# Mutating a minibinder against a Eubacteriales N-acetyltransferase

The target was an N-acetyltransferase from Eubacteriales, a type of enzyme that transfers acetyl groups onto amines. The binding site consisted mainly of β-strands, together with nearby loops and part of a helix.

Target sequence: MKDIQTERLILRDASVSDAEDMFEYAKLEEVTKHLSWKPHQTVKDSEKILDALSKEAKEKDSYVLKAIVLKENNKMIGTIDARIFGEGQKDAEFGYCLNPKYWNKGYMSEALKAFMEALHKECSIENIFGSFERENIASKRVMQKNEMYYYETVRRNFKNKGEVELIRYKELRIS

Starting 72-residue minibinder: MPKRLSKADLEEIVEENPEFLAEMPGLDDPEELRELLEAAAENPDMQRIARSAIADPEFVEDFFRALRKKRR

Predicted complex (target, then binder):
């Protein structure tokens, strides 16, 4: 997937050089309470996961990872990724994480819109899914702004808290 | 075995939740709404959304959001 430009953001390949900016939010329990991983304890934890996920994105056509970067100061403020699955590799489920300093400013909805368009155009994705815990109203609103609607309720195992119930949304495309 | 919802089943969701019609411009023409609900009853995604709205009021908003999307 090529770099993506939006009004305020650049979505570019993530790398270990993003580790300090990632650690700023990844160390916060507030950020991880609805996610499948525990708060990072050191910048090295952020380096390790960025290295691992960046390598996976380069090695596998079934995984896409982008850093969310502010144009105004080149600060990395989060990540967005997708796992590609299903018959013909036509289905994707995205995940994201955003620094709390940048919540409620429309950044996540802006990033998701552009990322979903790139999944359709560059990866030939037909069906896009996203999941959130029922209590995660912010993620629900981000997905609703991107024309996503209830698809099903699923149970998944999160390493940090065991089995959780997720609301799974699916993009509704006209025709 | 999921029951296929009729147009009447979808009409009932609308009739039971009039506050959502007031909040969603463009769903106030009765004939246009009727045609939209008829088309929605034939759409598998709309069937799934409608069933969720019947089962849980939490998803009624999604049903009306999806109806508005289909109008375009």
């Amino acid at each position: 997937m090529k770099d993506i430009q939006t009004e305020r953001l650049i979505l570019r390949d993530a790398s270990v050089s993003d580790a300090e900016d990632m650690f700023e939010y990844a160390k916060l329990e507030e950020v991880t309470k609805h996610l499948s991983w525990k708060p990072h304890q050191t910048v090295k934890d952020s380096e390790k996961i960025l290295d691992a996920l960046s390598k996976e994105a380069k090695e596998k056509d079934s995984y896409v990872l982008k850093a969310i970067v502010l144009k105004e100061n080149n600060k990395m403020i989060g990540t967005i990724d997708a796992r590609i699955f299903g018959e013909g590799q036509k289905d994707a489920e995205f995940g994201y994480c955003l620094n709390p300093k940048y919540w409620n400013k429309g950044y996540m909805s802006e990033a998701l819109k552009a990322f979903m368009e790139a999944l359709h155009k560059e990866c030939s994705i037909e069906n896009i899914f996203g999941s959130f815990e029922r209590e995660n109203i912010a993620s629900k609103r981000v997905m609703q702004k991107n024309e996503m609607y209830y698809y099903e309720t699923v149970r998944r195992n999160f390493k940090n808290k065991g089995e959780v119930e997720l609301i799974r949304y699916k993009e509704l495309r006209i025709s | 075995m999921p029951k296929r919802l009729s147009k009447a089943d979808l009409e009932e969701i609308v009739e039971e939740n009039p506050e959502f019609l007031a909040e969603m411009p463009g769903l106030d023409d009765p004939e246009e709404l009727r045609e939209l609900l008829e088309a929605a009853a034939e759409n598998p995604d709309m069937q799934r959304i409608a069933r969720s709205a019947i089962a849980d009021p939490e998803f009624v908003e999604d049903f009306f959001r999806a109806l508005r999307k289909k109008r375009r």

Every structure and every effect on binding described here was predicted by computer, not measured.

In the starting model, the binder's helices 4 and 5 lay against target Tyr149, Tyr150 and Tyr151. Around these tyrosines the target offered exposed backbone, hydrophobic Leu172 and Ile174, and charged residues such as Arg134 and Lys170. Each variant was made from, and compared with, the best design so far, called the reference.

## Glu58→Val, Asp62→Glu and Arg65→Pro

Combining Glu58→Val, Asp62→Glu and Arg65→Pro in helix 5 had a strongly negative predicted effect. In the reference, Glu58 formed a salt bridge with target Arg134, Asp62 hydrogen-bonded to target Gln144, Tyr169 and the Tyr150 backbone, and Arg65 bonded to the backbone of target Gln144 and Met148. The variant could not be placed reliably. Proline may have distorted the helix, although its effect was not isolated.

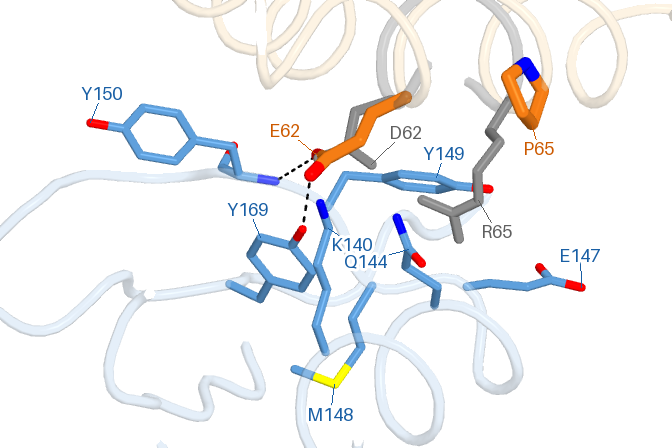
Asp62→Glu and Arg65→Pro near target Gln144, Met148, Tyr149 and Tyr150, with old side chains gray, new ones orange and target residues blue. Only one of the repeated predictions is pictured each time, with dashes for its possible hydrogen bonds; the description keeps to bonds found in a majority of the models.

## Asp62→Glu

Asp62→Glu alone was predicted to impair binding, though less severely. Again, no dependable pose emerged. Glutamate keeps the charge but adds a methylene group, so the hydrogen bonds at this position probably depended on the shorter reach of aspartate. The starting design remained the reference.

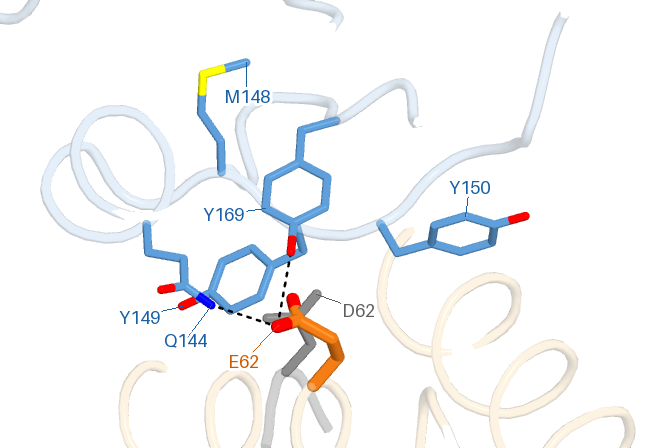
Asp62→Glu beside target Gln144, Tyr149, Tyr150 and Tyr169.

## Ser52→Asn, Ala66→Gly and Lys70→Met

With Ser52→Asn in helix 4 and Ala66→Gly and Lys70→Met in helix 5, computed binding went up sharply. Asn52 rested against target Tyr150, as serine had. Gly66 traded alanine's packing on target Tyr149 for a hydrogen bond from its own backbone. Met70 reached target Ile174, a plausible hydrophobic match, whereas lysine had lacked a steady partner.

Elsewhere, binder Asn43 and Asp45 gained bonds to the target's Arg173 backbone and binder Met46 met target Leu172, while some contacts, including Glu58's salt bridge, dropped away. No single mutation could be credited, and all three were carried forward.

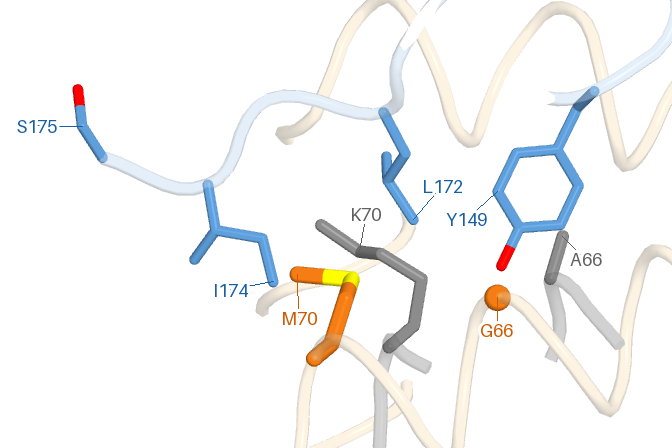
Ala66→Gly and Lys70→Met near target Tyr149, Leu172 and Ile174.

## Ile49→Tyr

Ile49→Tyr in helix 4 was expected to hurt binding badly. Isoleucine had packed against target Tyr149, and with tyrosine the model found no convincing arrangement of the complex. A large ring with a polar tip probably did not fit the space that the compact, branched side chain had filled.

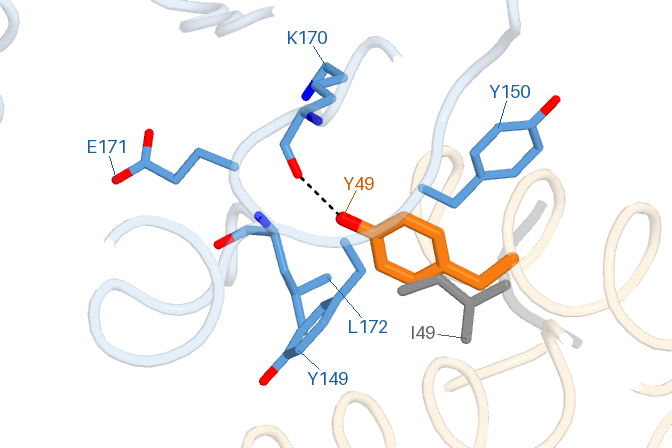
Ile49→Tyr among target Tyr149, Tyr150, Lys170 and Leu172.

## Asp45→Glu, Met46→Asp and Arg72→Ser

The modelled interaction became much weaker with Asp45→Glu, Met46→Asp and Arg72→Ser. In helix 4, Asp45 had paired with target Lys170 and bonded to the Arg173 backbone, and both it and Met46 had leaned on target Leu172. The binder's terminal Arg72 had only grazed target Glu147. The new pose was uncertain, but lengthening one acid and placing another against a leucine were both plausible causes.

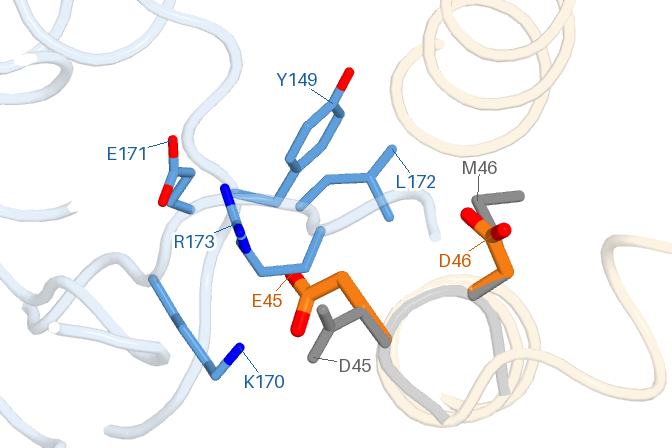
Asp45→Glu and Met46→Asp, with the variant laid onto the reference pose, near target Lys170, Leu172 and Arg173.

## Ile49→Leu

Ile49→Leu sent computed binding steeply down. Leucine still touched target Tyr149 and also reached Leu172, but the surrounding contacts shifted. Binder Asp45 and Arg48 picked up contacts with Tyr149, while Asp62 lost its packing there and Arg65 let go of target Gln144. Together with the tyrosine variant, this suggested that isoleucine's particular shape helped seat both helices, and that hydrophobicity alone was not enough.

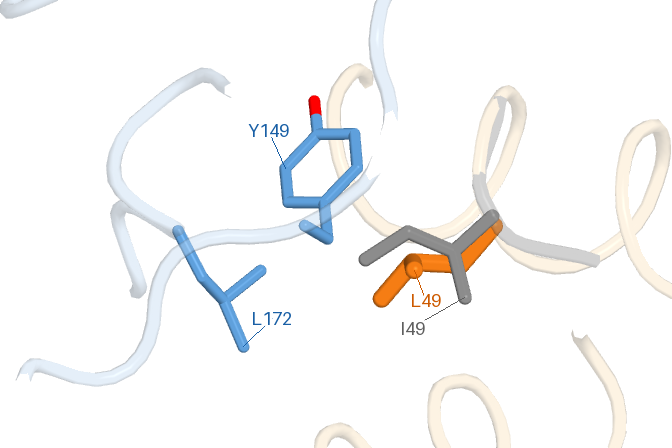
Ile49→Leu next to target Tyr149 and Leu172.

## Phe59→His

Phe59→His in helix 5 was predicted to improve binding. Histidine lay against target Tyr150 just as phenylalanine had, and the gains appeared elsewhere. Binder Arg48 added a hydrogen bond to target Tyr151 and a salt bridge to Glu152, and Asn52 bonded to the target's Tyr150 backbone, although Gly66 lost its bond. The smaller, more polar ring may have let helix 4 settle more favorably. This variant became the reference.

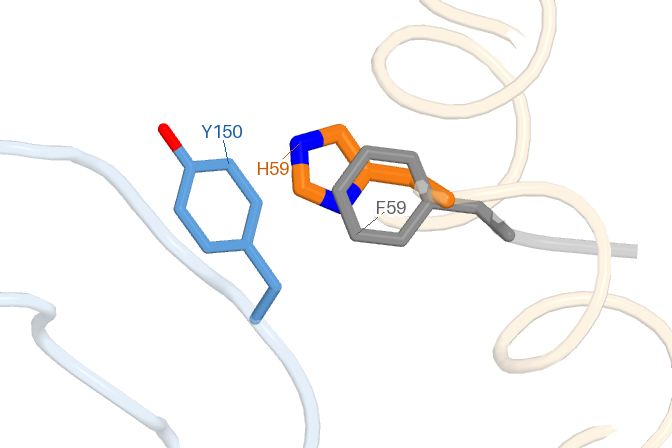
Phe59→His beside target Tyr150.

## Ile13→Met

Ile13→Met left computed binding essentially unchanged. Neither side chain at this helix 1 position made lasting contact with the target, consistent with a neutral exchange of hydrophobic residues away from the interface. The reference kept Ile13.

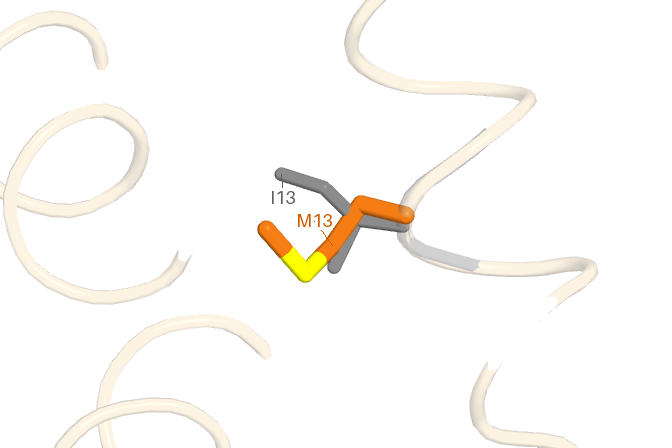
Ile13→Met, with no target residue near enough to be drawn.

## Asn52→Gly

The predicted effect of Asn52→Gly was negative. Asparagine had packed against target Tyr150 and hydrogen-bonded to the backbone of Tyr150 and Tyr151, whereas glycine hardly reached Tyr150. Binder Asn43 and Met46 also lost their contacts, and new ones with target Arg134 and Ile167 did not compensate. Removing the amide probably loosened the hold of helix 4 on the target strand.

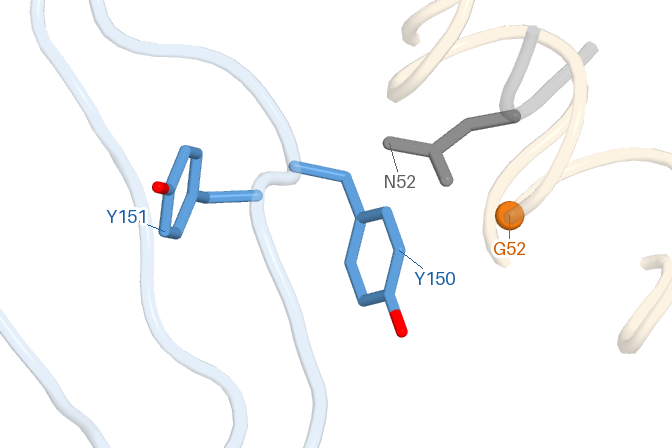
Asn52→Gly opposite target Tyr150 and Tyr151.

## Asp45→Asn, Asn52→Met and Glu58→Arg

Together, Asp45→Asn, Asn52→Met and Glu58→Arg were predicted to impair binding severely. With no trustworthy pose, only the old contacts offered clues. The mutations removed the charge that had paired with target Lys170, took away the amide that had bonded to the target strand, and put a positive residue where glutamate had paired with target Arg134. Any of these could have contributed.

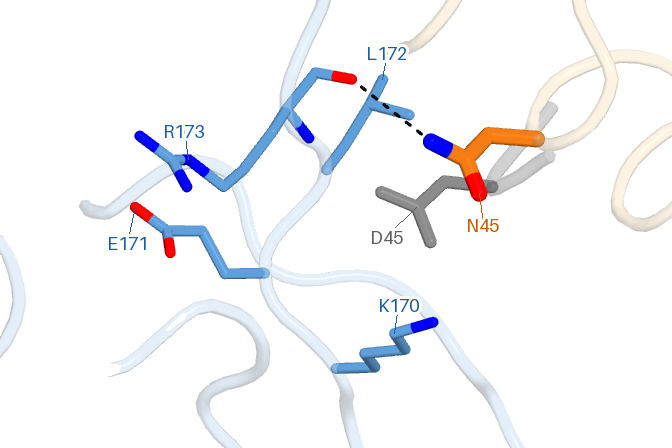
Asp45→Asn near target Lys170, Leu172 and Arg173.

## Arg48→Asp

Arg48→Asp in helix 4 weakened the modelled interaction. Arginine had lain along target Tyr151, bonded to its backbone and side chain, and formed a salt bridge with Glu152. Aspartate only brushed target Tyr151 and Lys170, and binder Asn52 lost its bond to the Tyr150 backbone. The replacement was probably too short, and its charge was ill suited to Glu152.

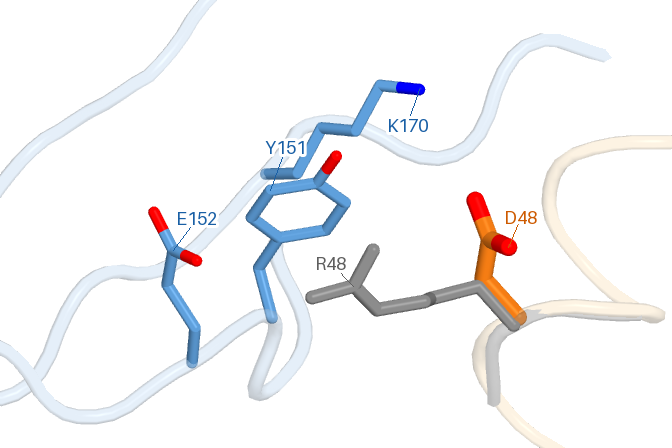
Arg48→Asp with target Tyr151, Glu152 and Lys170.

## Arg48→Tyr, Gly66→Arg and Met70→Phe

Computed binding fell a long way with Arg48→Tyr, Gly66→Arg and Met70→Phe. Tyr48 exchanged arginine's contacts for a bond to the target's Tyr150 backbone and packing on Leu172. Arg66 engaged target Glu147, Tyr149 and Leu172, where glycine had made little contact, while Phe70 lost methionine's light touch on Leu172 and Ile174.

Meanwhile, binder Asp45 lost its salt bridge, and both it and Asn43 released the target's Arg173 backbone. The new contacts seemed to have come at the expense of more valuable ones.

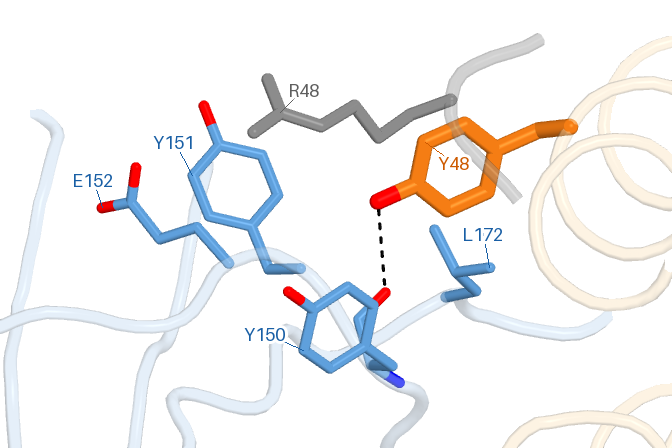
Arg48→Tyr among target Tyr150, Tyr151, Glu152 and Leu172.

## Arg65→Glu

Arg65→Glu was expected to hurt binding. Glutamate stayed against target Tyr149 but lost arginine's hydrogen bonds, including those to the backbone of target Gln144 and Met148. A likely reason was that backbone carbonyls need a hydrogen-bond donor, which a carboxylate cannot supply. Binder Lys69 gained a salt bridge with target Glu147, but Glu58 lost its own with Arg134.

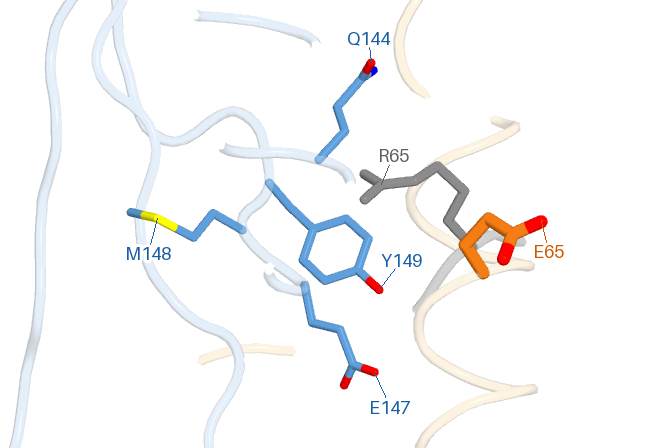
Arg65→Glu near target Gln144, Glu147, Met148 and Tyr149.

## Asp45→Glu, Asn52→Arg and Gly66→Ala

Asp45→Glu, Asn52→Arg and Gly66→Ala had a large negative effect on predicted binding. The model could not settle on a pose. Asp45 and Asn52 had both reached the target backbone with short side chains, so longer ones may have overshot. Alanine restored the starting residue beside target Tyr149, with a contribution that could not be separated.

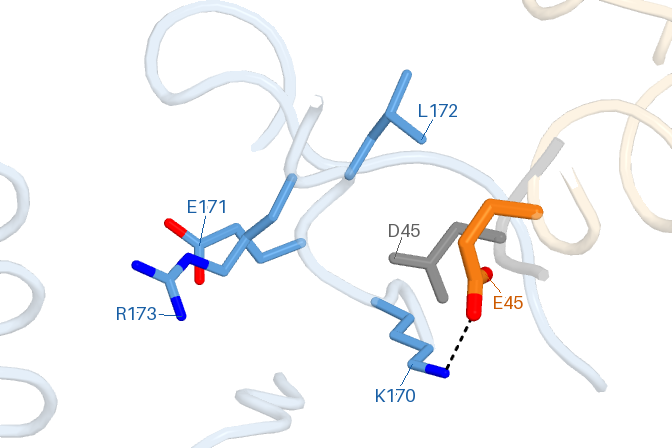
Asp45→Glu beside target Lys170, Leu172 and Arg173.

## Met24→Asn, Asn52→Arg and Gly66→Ala

Met24→Asn, Asn52→Arg and Gly66→Ala made the modelled interaction far weaker. The binder's placement was again uncertain, this time with Asp45 intact. Met24 lay in a loop without a steady target contact, so suspicion fell on the mutations shared with the previous variant, though an effect on the binder's fold remained possible.

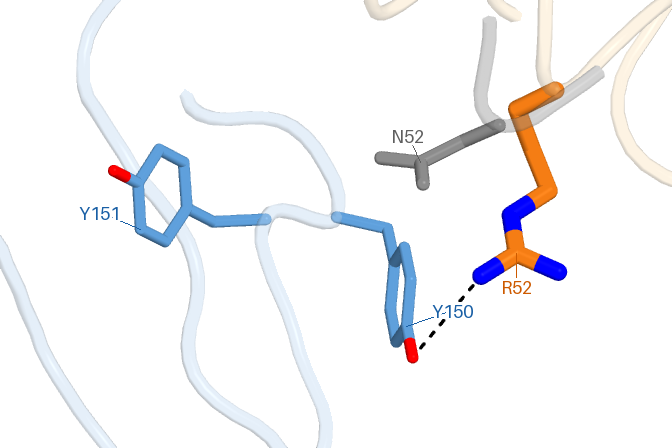
Asn52→Arg facing target Tyr150 and Tyr151.

## Asn52→Val

On its own, Asn52→Val was predicted to impair binding greatly. Valine preserved the packing on target Tyr150 but made none of asparagine's hydrogen bonds, and binder Arg48 lost its links to the side chains of target Tyr151 and Glu152, apart from packing on the ring. As with glycine, the result suggested that this position needed a small polar group able to bond to the strand.

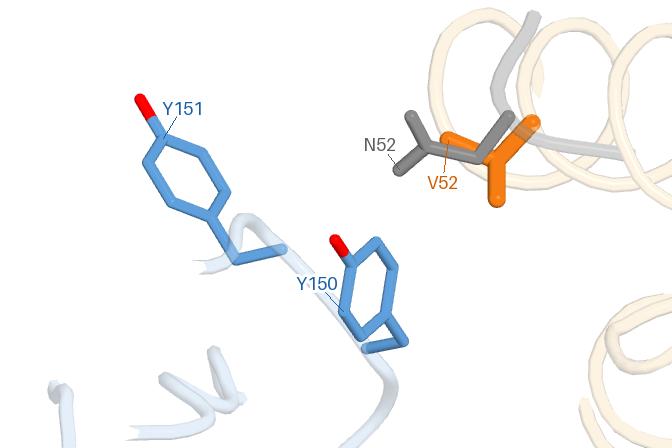
Asn52→Val next to target Tyr150 and Tyr151.

## Arg48→Ala, Asp62→Leu and Arg65→Tyr

With Arg48→Ala, Asp62→Leu and Arg65→Tyr, computed binding dropped heavily. Each original residue had hydrogen-bonded to the target backbone: Arg48 at Tyr151, Asp62 at Tyr150, and Arg65 at Gln144 and Met148. No reliable complex was predicted, plausibly because both helices lost polar anchors at once.

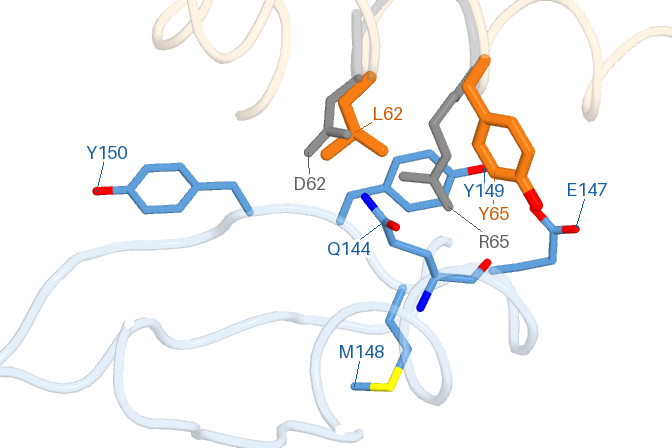
Arg65→Tyr and Asp62→Leu, with the variant laid onto the reference pose, near target Gln144, Met148, Tyr149 and Tyr150.

## Lys69→Arg

Lys69→Arg in helix 5 was expected to help binding. Arginine rested on target Glu147, Leu172 and Ile174, the same partners as lysine, so the contacts did not explain the gain. The mutation was kept.

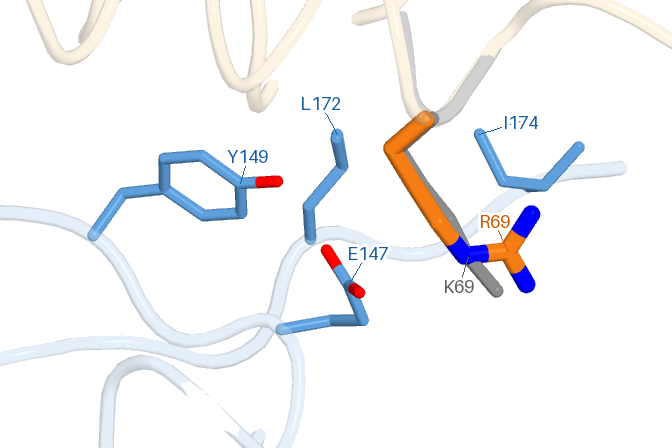
Lys69→Arg among target Glu147, Tyr149, Leu172 and Ile174.

## The design with Ser52→Asn, Phe59→His, Ala66→Gly, Lys69→Arg and Lys70→Met

The best design overall carried these five mutations. Its predicted binding was far stronger than that of the start, and its interface was modelled with confidence.

Final sequence: MPKRLSKADLEEIVEENPEFLAEMPGLDDPEELRELLEAAAENPDMQRIARNAIADPEHVEDFFRGLRRMRR

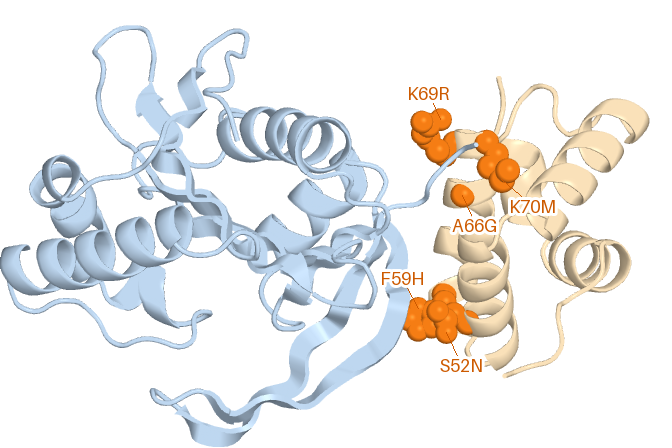
The whole final complex, with the target pale blue, the binder pale orange and side chains that differ from the start as orange spheres.

## What this target wants from a binder

The predictions favored two helices that packed around target Tyr149 to Tyr151 while hydrogen-bonding to exposed backbone. On binder helix 4, that meant a short acid at position 45 for target Lys170 and the Arg173 backbone, arginine at 48 for Tyr151 and Glu152, isoleucine at 49 against Tyr149, and asparagine at 52 for the strand backbone. On helix 5, they favored histidine over phenylalanine at 59, aspartate at 62, and arginine at 65 and 69.

The best design also had binder Met46 and Met70 by the target's Leu172 and Ile174 patch, Glu58 opposite target Arg134, and glycine at 66. These positions, like 45, were only changed in combination, so their individual preferences were less certain.

The predictions argued against reshaping Ile49, replacing the Asn52 amide, lengthening Asp62, or reversing the charge of Arg48 or Arg65. Even conservative swaps could be costly, and extra contacts did not appear to make up for lost hydrogen bonds to the target backbone.